Shaping a minibinder against a Sphingomonadales monooxygenase

The target is an antibiotic biosynthesis monooxygenase from Sphingomonadales, possibly a single domain of it: MAKIVISAQIDLDPAKRDEALRTAQPWIDGALSQPGCIHYDWSADLNNPSRVNVFEEWESEESLAAHFAGPQYAGMLGHIGQSGLIGAVSRKYRVDAEGPVYGDDGKPTEKFG

The starting design is a minibinder of 75 residues: SEEDERFFERMEAIVRSLVSLYREQGGEMDEETIADIIKGALKAFLIFFGGDGPDDFDELLEAMRDRFEELKEER

This is the structural model for those sequences.
Amino acid sequence: MAKIVISAQIDLDPAKRDEALRTAQPWIDGALSQPGCIHYDWSADLNNPSRVNVFEEWESEESLAAHFAGPQYAGMLGHIGQSGLIGAVSRKYRVDAEGPVYGDDGKPTEKFG
Amino acid sequence: SEEDERFFERMEAIVRSLVSLYREQGGEMDEETIADIIKGALKAFLIFFGGDGPDDFDELLEAMRDRFEELKEER
């Protein structure tokens, strides 16, 4: 099954954003422990004090569905909801190809394979 | 109302996930922590999925907490 990549932007009350992110670590660790979780990165945006940038990578739609139905997603949802949540935008991508940005010669390439 | 049935179905899914969280914590989460998570999840749900706004927040919160207690007892 194809991998799923998620890119999301979450806006929190700027007075609460940093503490919310620091205290989110148990939910992040929990998500990383779930079957099929490859990456689960929540980062403070240095240029926008409200913004959390989120990057996720999942082995399959099935593993992502289990995450959405499971406890770590629910816990994080509750956590950000109590942390001054303003809004969020998210997108998912089904991966049909992947490869390194730099080839063996050290040059960047837009090509796959 | 009857046209809110789809809204409550989505709320049900969130509550079921919170019951799963409760079970993974061994059923030992204190009442204040549970209440905070439920309230936070409702706030996030209304922002992400579009609720009726703050006028009915307390009613939705109570319904969500009641449903959590019901589902907790099924296991």

The site centres on a largely helical stretch of the target from Phe68 to Gln82, rich in alanine and glycine, together with Trp27 and the segment from Leu85 to Ala88. The binder meets it with its first two helices. All structures and outcomes here are computational estimates, and none has been measured. Each variant is compared with the working design, the best one so far.

What happens with A41I, in the binder's second helix?

Prediction: The modelled interface deteriorates. Ile41 keeps alanine's contact with target Leu77 and adds Ala74, but binder Ile14 loses Leu77. The branched side chain may be crowding out its neighbour.

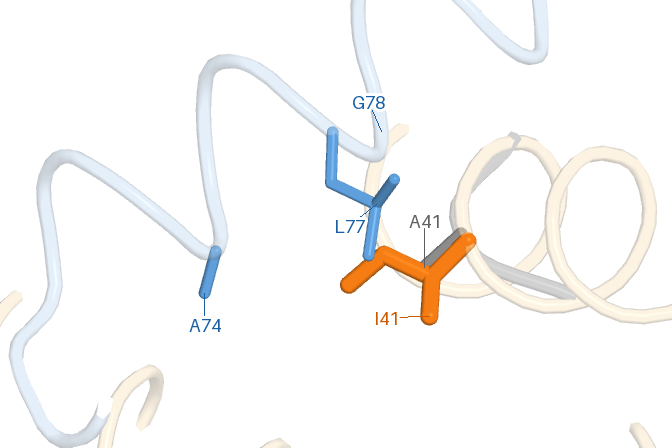
A41I is shown with the old side chain in gray, the new one in orange and target Ala74, Leu77 and Gly78 in blue. Dashes in these pictures mark polar contacts in a single prediction; the description keeps to bonds found in a majority of the models.

What does E24S, a shorter side chain in the first helix, do?

Prediction: The modelled interface holds steady, so Glu24 stays. Glutamate only grazes target Pro71 and Gln72, whereas serine rests against Pro71, and binder Ser17 gains a hydrogen bond to the backbone of target Phe68. These additions bring no net benefit.

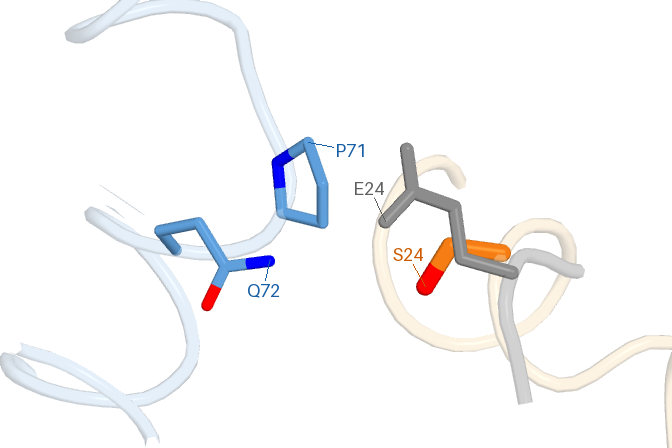
E24S appears with target Pro71 and Gln72.

And the opposite exchange one turn earlier, S20E?

Prediction: The modelled interface improves, and S20E is carried forward. Serine hardly reaches target Pro71, while glutamate lies against it, probably using the methylene groups of its longer side chain to cover the ring.

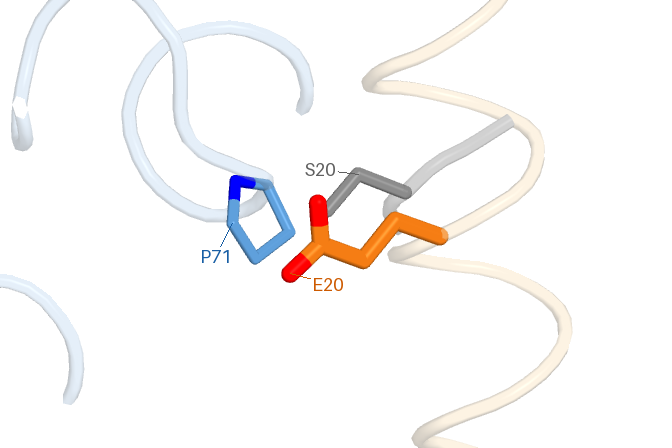
S20E is drawn beside target Pro71.

How does I37D, in the second helix, fare?

Prediction: The modelled interface deteriorates sharply. Isoleucine's contact with target Trp27 gives way to a hydrogen bond to Gln82. Elsewhere, binder Ile47 gains target Gly87 and binder Glu24 loses target Pro71. The new bond probably cannot pay for putting a charge where a nonpolar group meets tryptophan.

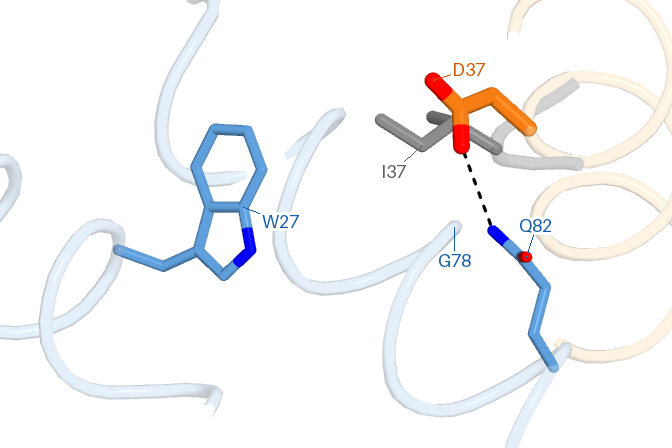
I37D is shown with target Trp27, Gly78 and Gln82.

What about K43R, which keeps a positive charge on the second helix?

Prediction: The modelled interface is essentially unchanged, and Lys43 remains. Arginine touches target Gly81 more lightly than lysine does, suggesting that little depends on this contact.

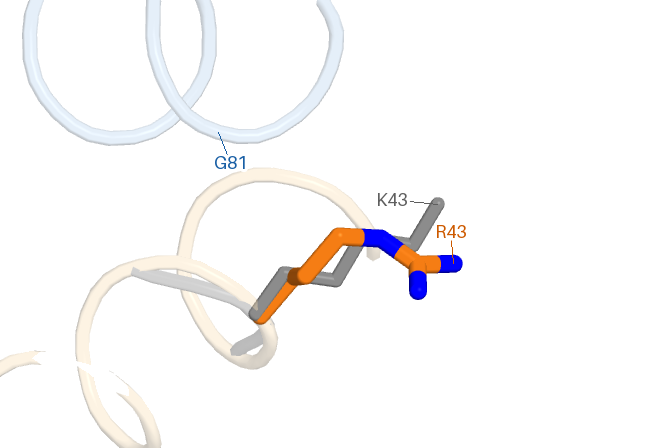
K43R appears beside target Gly81.

What follows from S17G, which removes a side chain from the first helix?

Prediction: The modelled interface improves, and S17G joins the working design. Serine's hydrogen bond to the backbone of target Ala69 disappears, and glycine just skims Ala69, Gly70, Pro71 and Ala74. However, binder Glu24 gains a hydrogen bond to target Gln72, and binder Ile37 reaches target Gly78. Glycine usually costs a helix stability, but here it may let the surfaces settle closer.

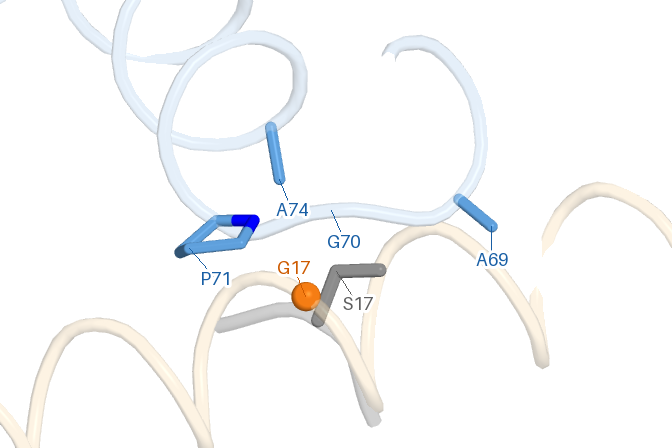
S17G is drawn with target Ala69, Gly70, Pro71 and Ala74.

How do I14Y in the first helix and K43D in the second behave together?

Prediction: With this pair, the modelled interface deteriorates. Tyr14 keeps target Leu77 and adds contact with Ala74, including a backbone hydrogen bond, while position 43 still only brushes target Gly81. Binder Phe45 gains target Leu77, but binder Leu18 loses target Ala74, and binder Ile37 loses target Trp27 and Gly78. The ring may disturb the surrounding fit, although the two substitutions cannot be judged separately.

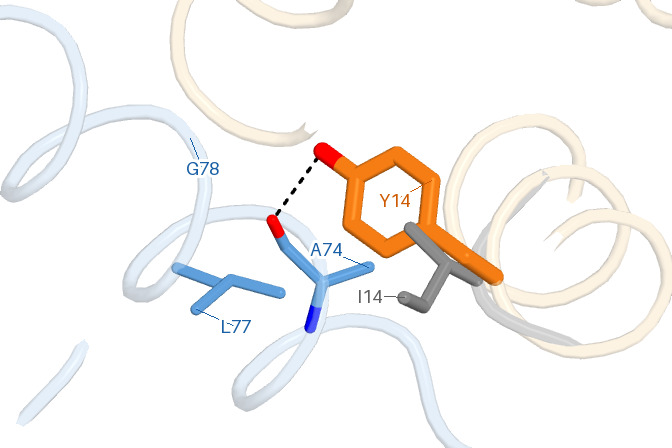
I14Y is shown with target Ala74, Leu77 and Gly78.

What is the effect of F49L, in the second helix?

Prediction: Little changes in the modelled interface, and Phe49 is retained. Its faint contact with target Tyr73 vanishes with leucine, so the position seems peripheral.

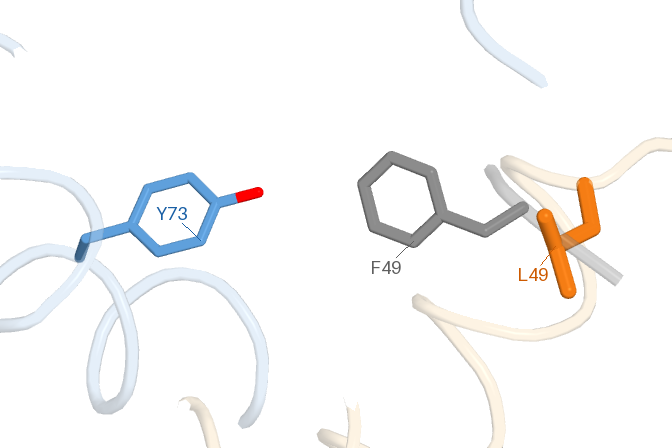
F49L appears with target Tyr73.

What if G17D in the first helix accompanies A41H in the second?

Prediction: The modelled interface deteriorates severely. Beforehand, Gly17 skims the target around Gly70, and Ala41 lightly touches target Leu77 and Gly78. Afterwards the binder cannot be placed reliably, so there are no contacts to interpret. Either larger, polar side chain could be responsible.

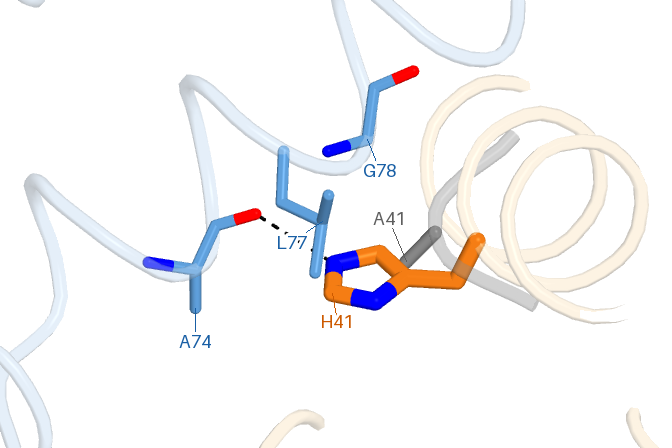
A41H is drawn with target Ala74, Leu77 and Gly78.

How does the first helix respond to L18P?

Prediction: The modelled interface deteriorates greatly. Leucine sits against target Ala74, which proline scarcely reaches, and binder Ile14 and Ile37 lose target Leu77 and Gly78 respectively. New contacts from binder Lys39 and Lys43 around target Gly81 and Gln82 do not compensate. Proline lacks a backbone amide hydrogen and probably distorts the helix.

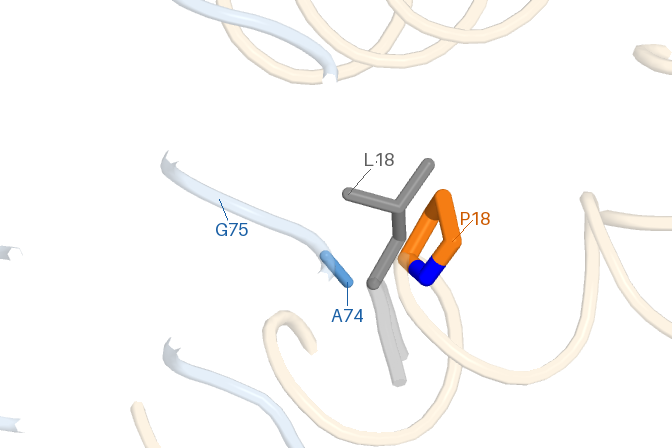
L18P is shown with target Ala74 and Gly75.

Back in the second helix, what does I37H do?

Prediction: The modelled interface stays about level, and Ile37 is kept. Histidine preserves the contacts with target Trp27 and Gly78, adds Gly75 and forms a hydrogen bond to Gln82. Aspartate also bonds to Gln82, so the difference probably lies in covering Trp27 and avoiding a negative charge.

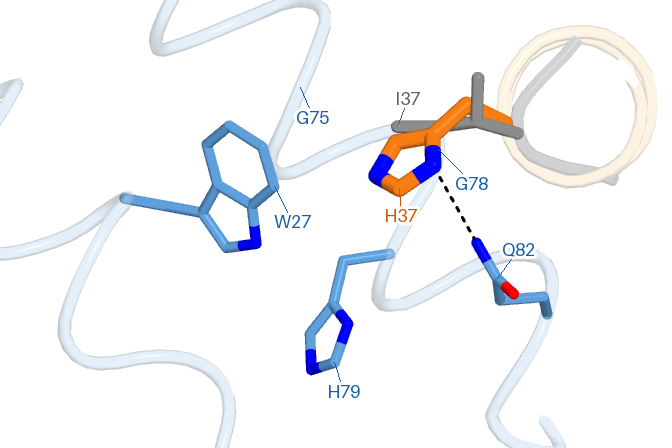
I37H appears with target Trp27, Gly75, Gly78, His79 and Gln82.

What comes of G17K, a long, positive side chain in the first helix?

Prediction: A large deterioration of the modelled interface follows. Lysine makes fuller contact than glycine with target Ala69 and Ala74, yet binder Ile14 loses target Leu77 and binder Ile37 loses target Gly78. It may prop the surfaces apart.

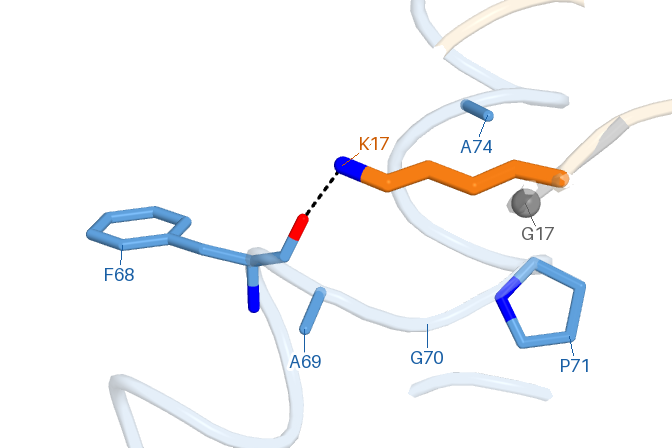
G17K is drawn with target Phe68, Ala69, Gly70, Pro71 and Ala74.

And a nonpolar side chain there, G17L?

Prediction: Again the modelled interface deteriorates sharply. Leucine presses against target Ala69, Gly70 and Ala74, and binder Lys43 gains target Gly81. But the bond from binder Glu24 to target Gln72 and the contact from binder Ile37 to target Gly78, both acquired with glycine, disappear. Since lysine and leucine fare alike, size is the likelier problem than charge.

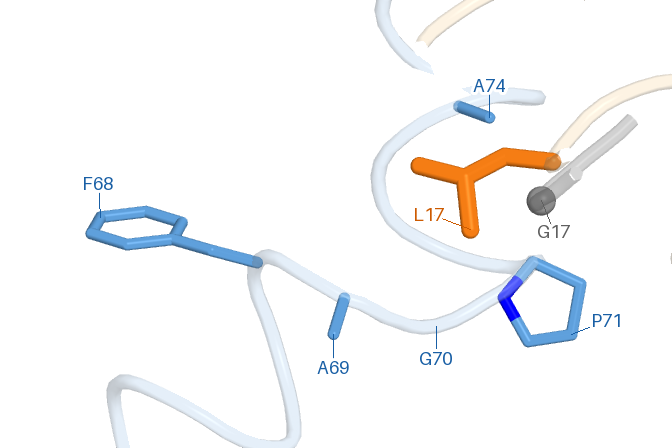
G17L is shown with target Phe68, Ala69, Gly70, Pro71 and Ala74.

What does glycine do in the second helix, as A44G?

Prediction: The modelled interface is much the same, so Ala44 stays. Alanine's contact with target Leu77 becomes a light touch on Leu77, Gly81 and Leu85. Binder Ile14 gains target Tyr73 and binder Lys43 gains target Gly81, perhaps offsetting the missing methyl group.

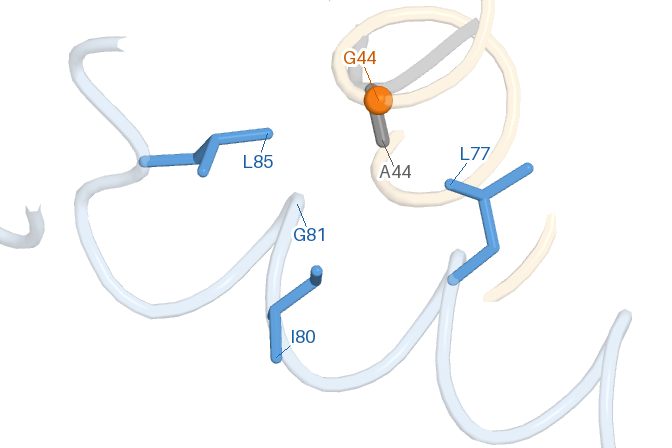
A44G appears with target Leu77, Ile80, Gly81 and Leu85.

What about E3R in the first helix together with A63M in the third?

Prediction: The modelled interface improves, and both substitutions are carried forward. Neither position has a stable contact with the target before or after, so the contacts do not explain the gain, and neither substitution can be credited alone.

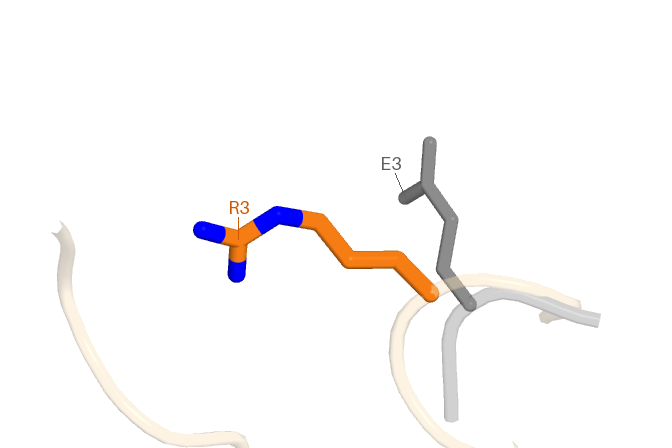
E3R is shown with no target residue near enough to draw.

How does K43R, in the second helix, behave in this new background?

Prediction: The modelled interface shows no real change, and Lys43 stays. Both side chains merely graze target Gly81.

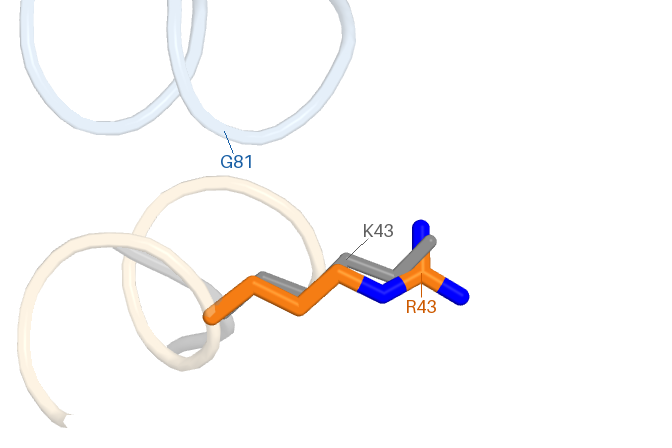
K43R is drawn beside target Gly81.

What results from D36N, which removes a charge from the second helix?

Prediction: The modelled interface holds level, leaving Asp36 in place. Either residue makes only glancing contact with target Gln82, so this charge appears to matter little.

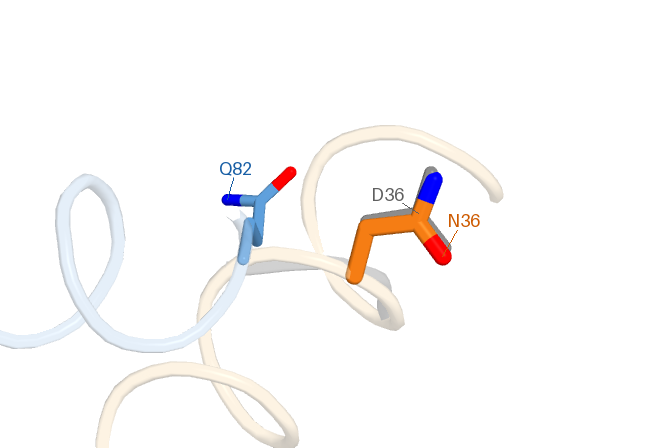
D36N appears beside target Gln82.

The best design overall carries E3R, S17G, S20E and A63M, and its confidently modelled interface is greatly improved over the start: SERDERFFERMEAIVRGLVELYREQGGEMDEETIADIIKGALKAFLIFFGGDGPDDFDELLEMMRDRFEELKEER

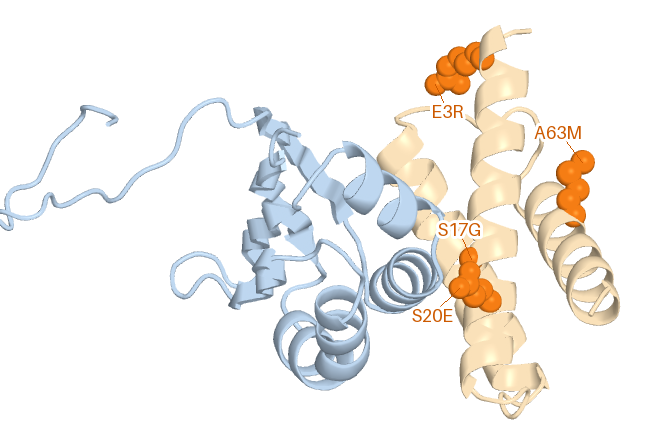
The whole final complex is shown with the target in pale blue, the binder in pale orange and the side chains that differ from the start as orange spheres.

What, then, does this target want from a binder? The predictions favor a close-fitting nonpolar face. Binder Ile14, Ala44 and Phe48 gather around target Leu77, and binder Leu18 covers target Ala74. Binder Leu21 and Ile37 meet target Trp27, with histidine tolerated at 37, while binder Ile47 and Phe48 cover the target segment from Leu85 to Ala88. Long polar side chains complete the modelled interface: binder Glu20 and Glu24 lie against target Pro71, and binder Glu24 and Arg10 form hydrogen bonds to target Gln72 and the Phe68 backbone respectively.

Within the binder, the predictions also favor glycine at 17, alanine over isoleucine at 41, and Arg3 paired with Met63. They disfavor bulk at 17, proline at 18, aspartate at 37, and Tyr14 combined with Asp43. On this surface of small residues, they favor preserving the close fit of both helices over adding a contact that disturbs it.